# Design review: a minibinder for a putative metal-binding protein from Halobacteria

Target sequence: MKKNELLHVHSLLLALARRFTERGVVPDEALDSYRETGVTPMSLRAPRDDHADAVLELARALGAHVESADPEELLGEELRPVAAESE

Starting binder sequence: SAAARREKAELAIMVGRIIGTLRMAFNSEEKRGAKISDDVRAQYHDTLSEGESILKEINDVPIEEVAKQVKKFVVDFLKLAQRIVNVMQAFDNQ

A model of the two together, with the target as the first chain:
């Protein structure tokens, strides 16, 4: 089956998960069940079905928190207000 | 808003990428002569159609509406990703 395609989906979801944990949209512990799968996109020797399970778990964990999220957090806040400029 | 504009573009890229991934997986199964049942073919086509519809919605959303729609788009993306994984798993389980 198409392991490379599945790895691409896995990488994309993990990148989104990291983005949302960094923004505080998703608490880090929400990813505990994903971590228990024991696979990451770099687990090139892990079975395809383990990667599929990992993606499904990432999607489920992220979805549980996104519904209650503040849209500002999802959008990614602009970093510097005008007052932070040297002038 | 620059954040809204950026997020709209990033959502479209993500949806486009997983749609493309699904297409590549299906085309590879066809090339290797895999038997894909009519039911799995229908699931593939329905999932692809859903993905294209989500992508069109994201591309058509006005920038001033992105904040109101961003949760829906992320939820749609996550559900689409789950469906795509399920369809790709079905290709070899026939």
């Amino acid at each position: 089956m198409k392991k490379n395609e599945l790895l691409h989906v896995h990488s994309l979801l993990l990148a989104l998960a990291r983005r949302f944990t960094e923004r505080g949209v998703v608490p880090d512990e929400a990813l505990d069940s994903y971590r228990e799968t024991g696979v990451t996109p770099m687990s090139l020797r892990a079975p395809r079905d383990d990667h599929a399970d990992a993606v499904l778990e990432l999607a489920r964990a992220l979805g549980a928190h996104v519904e209650s999220a503040d849209p500002e957090e999802l959008l990614g806040e602009e970093l510097r207000p005008v007052a932070a400029e040297s002038e | 808003s620059a954040a809204a504009r950026r997020e709209k573009a990033e959502l479209a890229i993500m949806v486009g990428r997983i749609i493309g991934t699904l297409r590549m997986a299906f085309n590879s199964e066809e090339k290797r002569g895999a038997k894909i049942s009519d039911d799995v073919r229908a699931q593939y086509h329905d999932t692809l159609s859903e993905g294209e519809s989500i992508l069109k919605e994201i591309n058509d959303v006005p920038i001033e509406e992105v904040a109101k729609q961003v949760k829906k788009f992320v939820v749609d993306f996550l559900k689409l990703a789950q469906r795509i994984v399920n369809v790709m798993q079905a290709f070899d389980n026939q």

All structures and outcomes described here are model predictions, untested by experiment.

## Polar contacts on binder helices 1 and 3

Round 1 made R6A + V61I. Binder Arg6 had formed a salt bridge with target Glu78, while Val61, in a loop, had no stable contact. Predicted binding strength was lower than for the incumbent, the starting design. Neither new residue engaged the target. The lost salt bridge was the likelier cause, though the mutations were not separated.

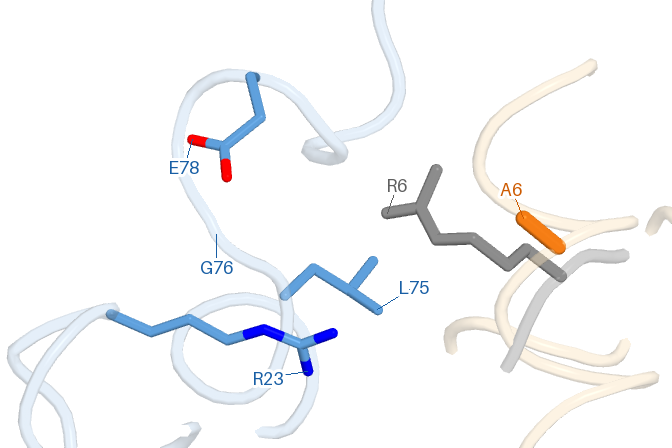
R6A near target Arg23, Leu75 and Glu78, with the old side chain gray, the new one orange and target residues blue. In every panel, a dashed line is a polar contact in that particular model; only those that persist from model to model count as bonds in the text.

Round 2 made K71F in helix 3, where the lysine had hydrogen-bonded to the target backbone at Glu67 and Ala69 and rested against Leu74. With this mutation, the binder was expected to underperform the incumbent badly. Phenylalanine lay against target Val66, Ala69 and Pro71, but its ring cannot donate hydrogen bonds to backbone carbonyls, which probably outweighed the added packing.

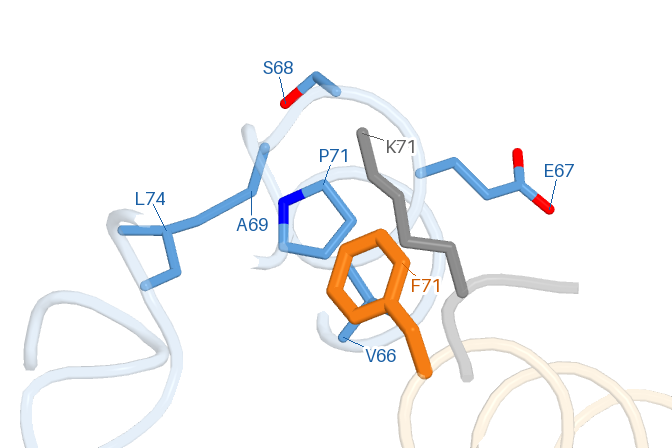
K71F beside target Val66, Glu67, Ala69, Pro71 and Leu74.

## The face opposite the target's N-terminal helix

Round 3 made I18W in helix 1, replacing an isoleucine that only grazed target Leu12. The mutation probably left the binder holding the target far less tightly. Tryptophan reached target Val9, but binder Met14, Thr21 and Ala25 each lost packing, suggesting that the bulky ring kept the helix from seating.

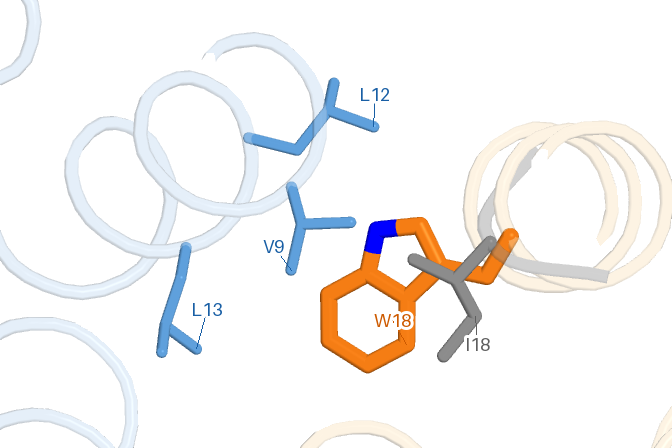
I18W facing target Val9, Leu12 and Leu13.

Round 4 made F77H in helix 3, where the phenylalanine had packed against target Leu13 and Leu16. Binding was predicted to be much poorer. Histidine only brushed those leucines. In this pose, the smaller, more polar ring apparently gave up hydrophobic contact with little in return.

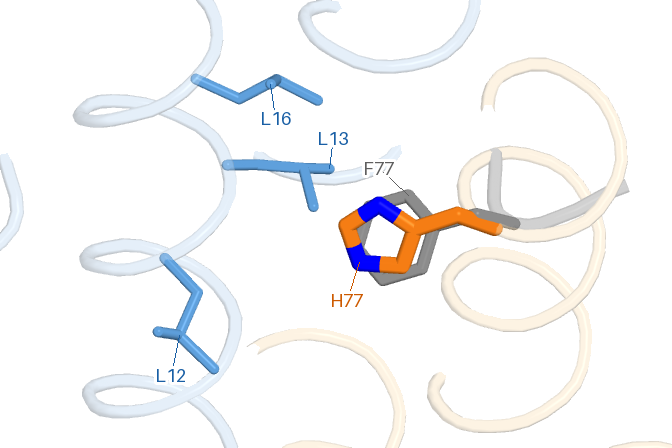
F77H opposite target Leu12, Leu13 and Leu16.

Round 5 made A25L in helix 1, at an alanine that sat against target Glu5. Computed binding strength was about level with the incumbent's, so the mutation was not kept. Leucine made only glancing contact with target Lys2 and Glu5. Binder Ile18 gained packing while Val85 and Gln89 lost some, and these shifts may have cancelled out.

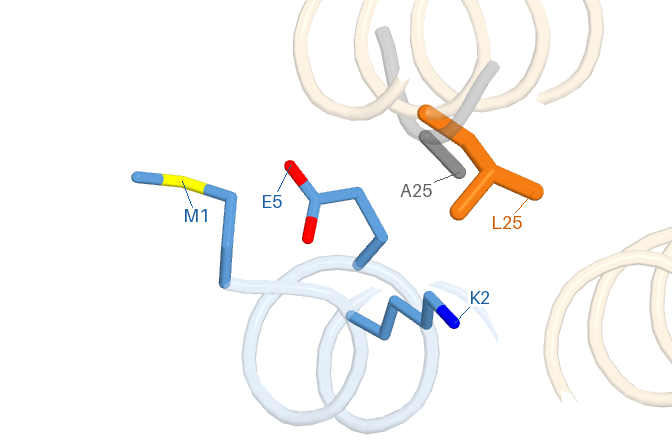
A25L near target Met1, Lys2 and Glu5.

Round 6 made I18T, again removing the isoleucine that lightly touched target Leu12. The variant was expected to underperform the incumbent. Threonine touched Leu12 just as lightly, and binder Val75 lost contact with target Glu67. The contacts explained little, though a small polar side chain may suit these hydrophobic surroundings less well.

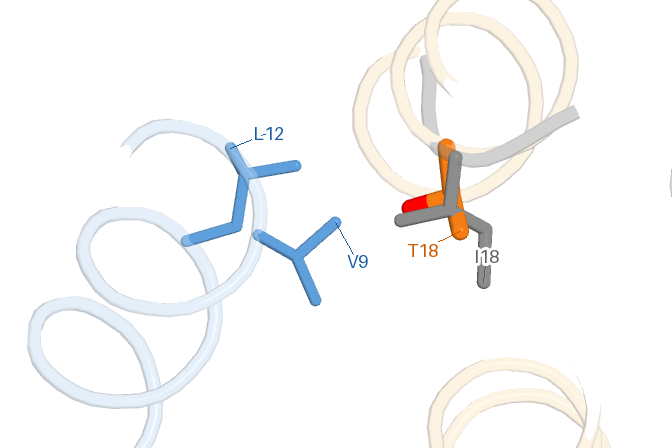
I18T beside target Val9 and Leu12.

Round 7 made S28L in helix 1, where the serine had been just within reach of target Glu5. This probably left the binder attached less tightly. Leucine packed against target Met1, and binder Met24 picked up Glu5. These added contacts did not account for the decline.

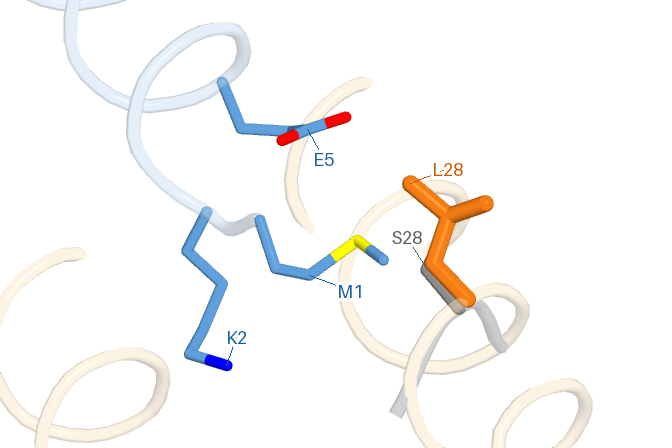
S28L near target Met1, Lys2 and Glu5.

Round 8 made I18R + M88I. Binder Ile18 had skimmed target Leu12, and Met88, in helix 3, had lain against target Glu5 and Leu6. With both changes, binding was likely to be far poorer. The complex could not be modelled reliably. A charge among hydrophobic residues or the shorter, branched side chain at 88 could have been responsible.

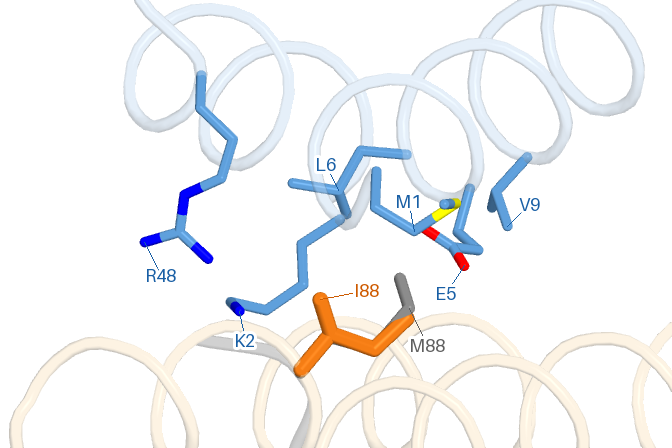
M88I with target Met1, Glu5, Leu6, Val9 and Arg48.

Round 9 made R17Q + E64L. Binder Arg17, in helix 1, had packed against target Leu12, while Glu64, in helix 3, had no lasting contact. Predicted binding strength was higher than for the incumbent, and both mutations were carried forward. Gln17 still met Leu12, Leu64 stayed clear of the target, and binder Ala81 lost contact with target Leu13. The contacts offered no explanation, and neither mutation could be credited alone.

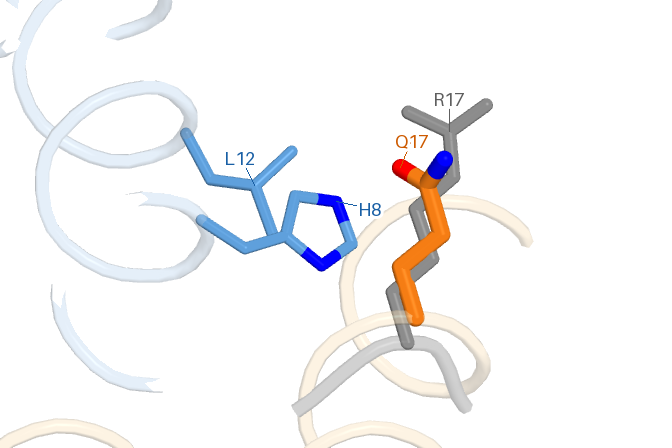
R17Q beside target His8 and Leu12.

Round 10 made F77D in the new incumbent, replacing the phenylalanine that lay on target Leu13 and Leu16. The variant was expected to outbind the incumbent and took its place. Aspartate made no persistent target contact, and the pose shifted. Binder Ala3 and Glu7 gained packing with target Leu79, and Met14 with Arg19. Meanwhile, binder Glu10 lost its salt bridge to target Arg19, Gln17 left Leu12, and Thr21 left Glu5. The benefit plausibly came from this reseating, which the histidine variant had not shown. Phenylalanine was therefore dispensable, but not every replacement would do.

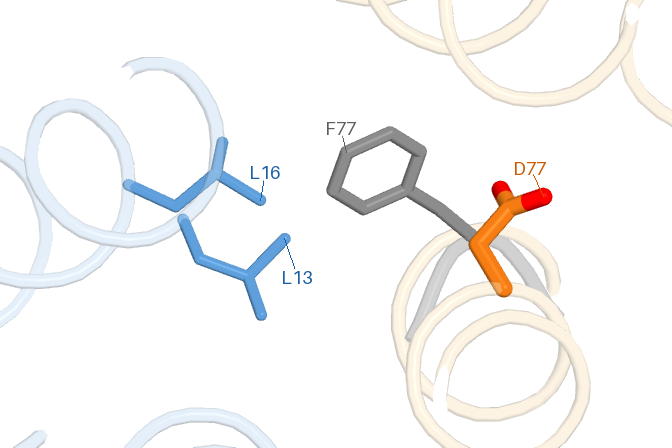
F77D opposite target Leu13 and Leu16.

## Around the central hydrophobic patch

Round 11 made K71R. In the shifted pose, binder Lys71 packed against target Val66, Glu67, Pro71 and Leu74 and still hydrogen-bonded to the backbone of Glu67 and Ala69. The mutation probably left binding about as tight, and lysine was retained. Arginine kept most of the packing and the bond to Ala69. Unlike phenylalanine, it offered a long chain ending in a hydrogen-bond donor, which seemed to be what this site needed.

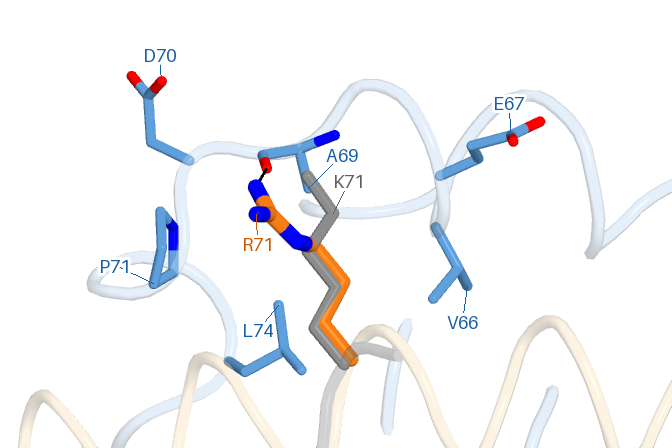
K71R beside target Val66, Glu67, Ala69, Pro71 and Leu74.

Round 12 made E10Y in helix 1, where the glutamate now formed a salt bridge with target Arg23. Binding was likely to be comparable, and the incumbent stood. Tyrosine lay against target Arg19 and hydrogen-bonded to it, perhaps offsetting both the missing salt bridge and the packing lost at binder Met14 and Ile18.

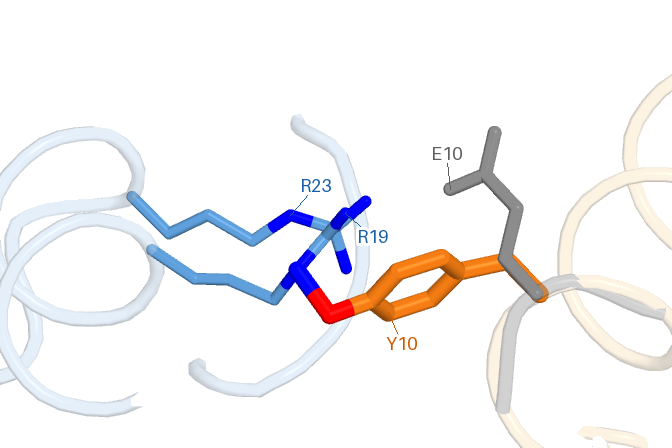
E10Y near target Arg19 and Arg23.

Round 13 made K68H + Q82N in helix 3. Binder Lys68 had touched target Pro71, and Gln82 had spanned target Leu56 and Ala59. Modelled binding strength was level with the incumbent's, and neither mutation was kept. His68 held on to Pro71, the shorter Asn82 reached only Leu56, and binder Leu78 traded target Ala59 for Leu13. Most of the packing survived, which may explain the tolerance.

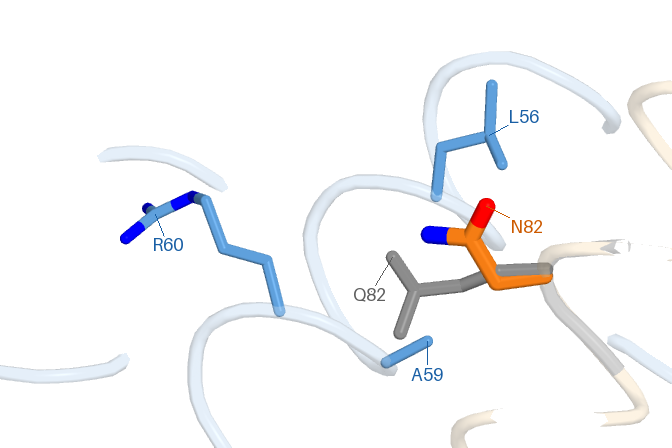
Q82N facing target Leu56, Ala59 and Arg60.

Round 14 made E7D in helix 1. Binder Glu7 had been salt-bridged to target Arg19 and Arg23 and had packed against Leu79. The variant was predicted to fall far short of the incumbent, and no trustworthy pose emerged. Aspartate keeps the charge but is one methylene shorter, so reach probably mattered, although its weaker helix preference may also have contributed.

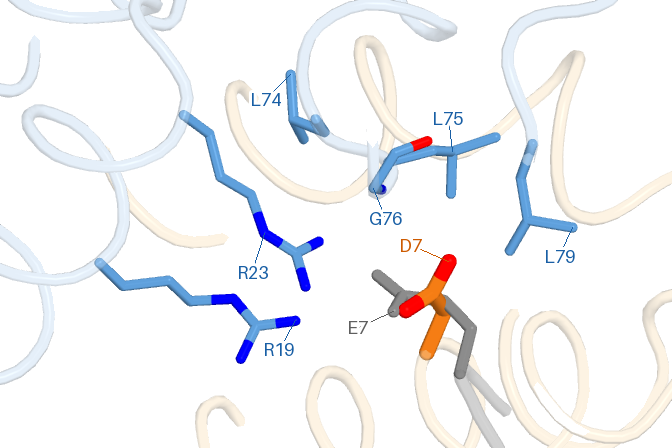
E7D laid onto the earlier design's pose, with target Arg19, Arg23, Leu75 and Leu79.

Round 15 made E10N + L78I. Binder Glu10 had paired with target Arg23, and Leu78, in helix 3, had packed against target Ala59 and Leu62. The pair probably left the binder holding just as tightly and was not adopted. Asn10 hydrogen-bonded to target Arg19, while Ile78 kept the leucine's partners and added Gly63. Binder Glu7 lost its salt bridge to target Arg19, and Lys71 its contact with Val66. As with tyrosine, a neutral hydrogen-bonding residue seemed adequate at position 10.

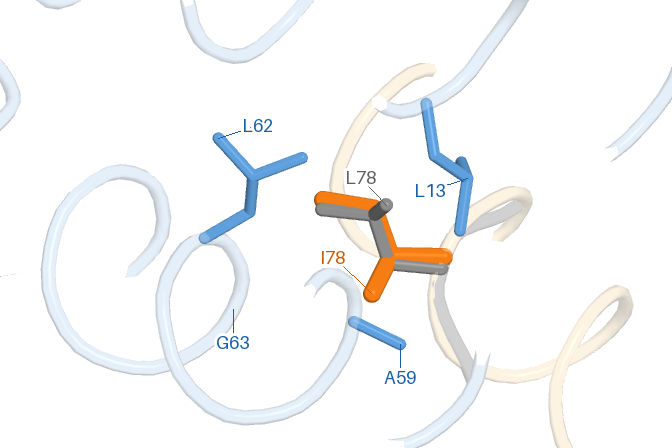
L78I among target Leu13, Ala59, Leu62 and Gly63.

## The edges of the interface

Round 16 made Q89R near the end of helix 3, where the glutamine had only skirted target Ala52, Asp53 and Leu56. Binding was expected to be comparable, and glutamine stayed. Arginine formed salt bridges with target Asp49 and Asp53, hydrogen-bonded to the Asp49 backbone and packed against Ala52. Binder Asp92 also ceased to sit close to the like-charged target Asp49. These favorable-looking changes may have counted for little because water competes well for charges at an interface rim.

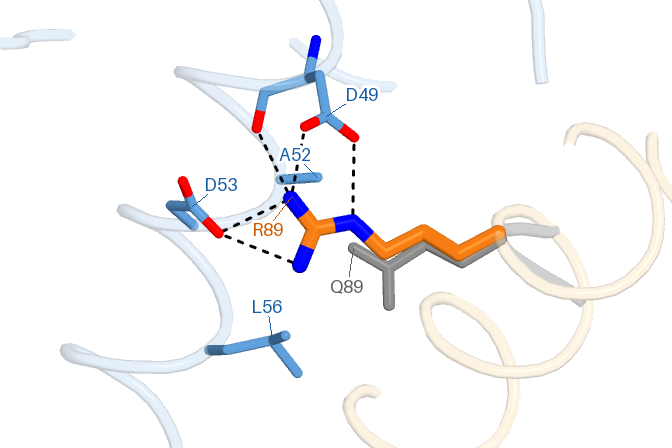
Q89R with target Asp49, Ala52, Asp53 and Leu56.

Round 17 made E7Y + V70I. Binder Glu7 had engaged target Arg19, Arg23 and Leu79, while Val70, in helix 3, had made slight contact with target Leu74. Predicted binding strength was far lower than for the incumbent. Tyr7 hydrogen-bonded to target Arg23 and touched Leu75, and Ile70 packed against Leu74 and Leu75. The pose shifted, with binder Glu10 switching from target Arg23 to Arg19. Given the E7D result, losing the glutamate was the likelier cause, though V70I was never tried alone.

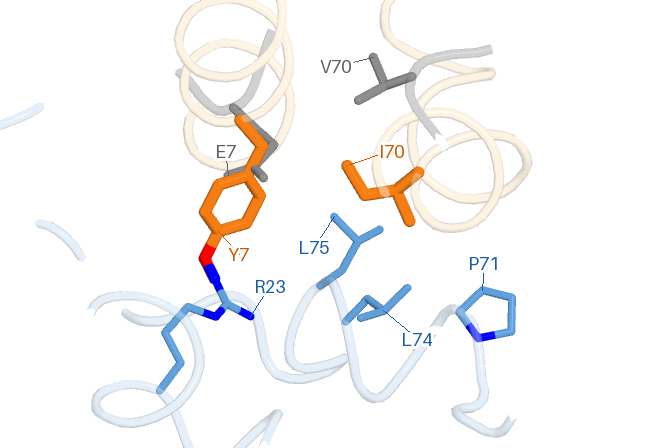
E7Y + V70I with the old binder laid onto the new pose, showing target Arg23, Pro71, Leu74 and Leu75.

Round 18 made Q82K in helix 3, at the glutamine lying across target Leu56 and Ala59. The variant was expected to track the incumbent closely and did not replace it. Lysine touched the same residues, and binder Leu78 gained contact with target Leu13. As with asparagine, the polar tip seemed to matter little while the stem provided some packing.

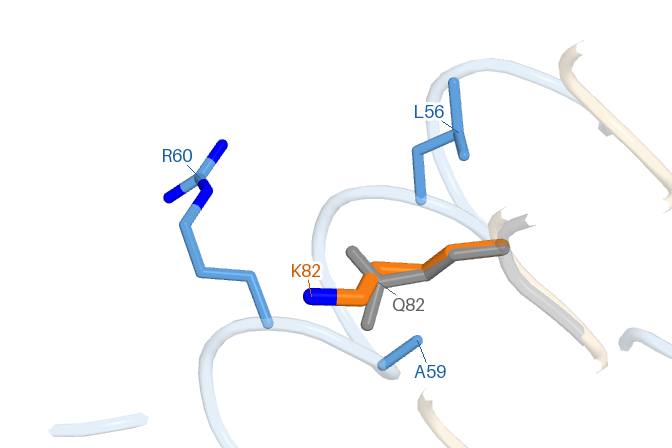
Q82K facing target Leu56, Ala59 and Arg60.

## The resulting design and the target's preferences

The best design was the round 10 incumbent, carrying R17Q + E64L + F77D. It was predicted to bind far better than the start, with a confidently modelled interface.

Final binder sequence: SAAARREKAELAIMVGQIIGTLRMAFNSEEKRGAKISDDVRAQYHDTLSEGESILKEINDVPILEVAKQVKKFVVDDLKLAQRIVNVMQAFDNQ

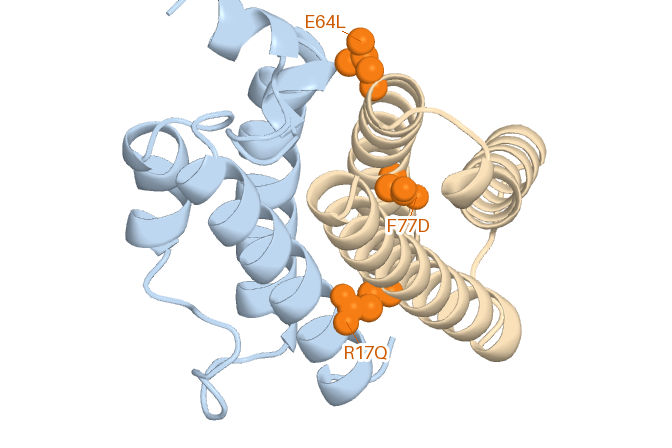
The final complex, with the target pale blue, the binder pale orange and the side chains that differ from the start as orange spheres.

The predictions favored glutamate at binder position 7, reaching target Arg19 and Arg23, and a long hydrogen-bond donor, lysine or arginine, at 71, facing the target backbone around Ala69. They also supported keeping binder Arg6 opposite target Glu78, though that evidence came from a paired mutation.

Between these anchors, binder Met14 and Ile18 covered target Leu16, with Ile18 also on Leu12, while binder Val74, Val75 and Leu78 together covered target Phe20, Val66 and Leu62. Position 18 fared best with its medium-sized hydrophobic isoleucine. At 77, the predictions favored aspartate and the shifted pose, although the aspartate itself had no steady partner. Positions 10, 82 and 89 accepted other polar side chains without gain.

The predictions argued against shortening Glu7, putting phenylalanine at 71, and placing bulky or polar residues at 18. Histidine at 77 and leucine at 28 also fared poorly in the starting pose. Extra contacts at the rim brought no predicted benefit, so the modelling favored preserving the polar anchors and the seating of both helices over adding more.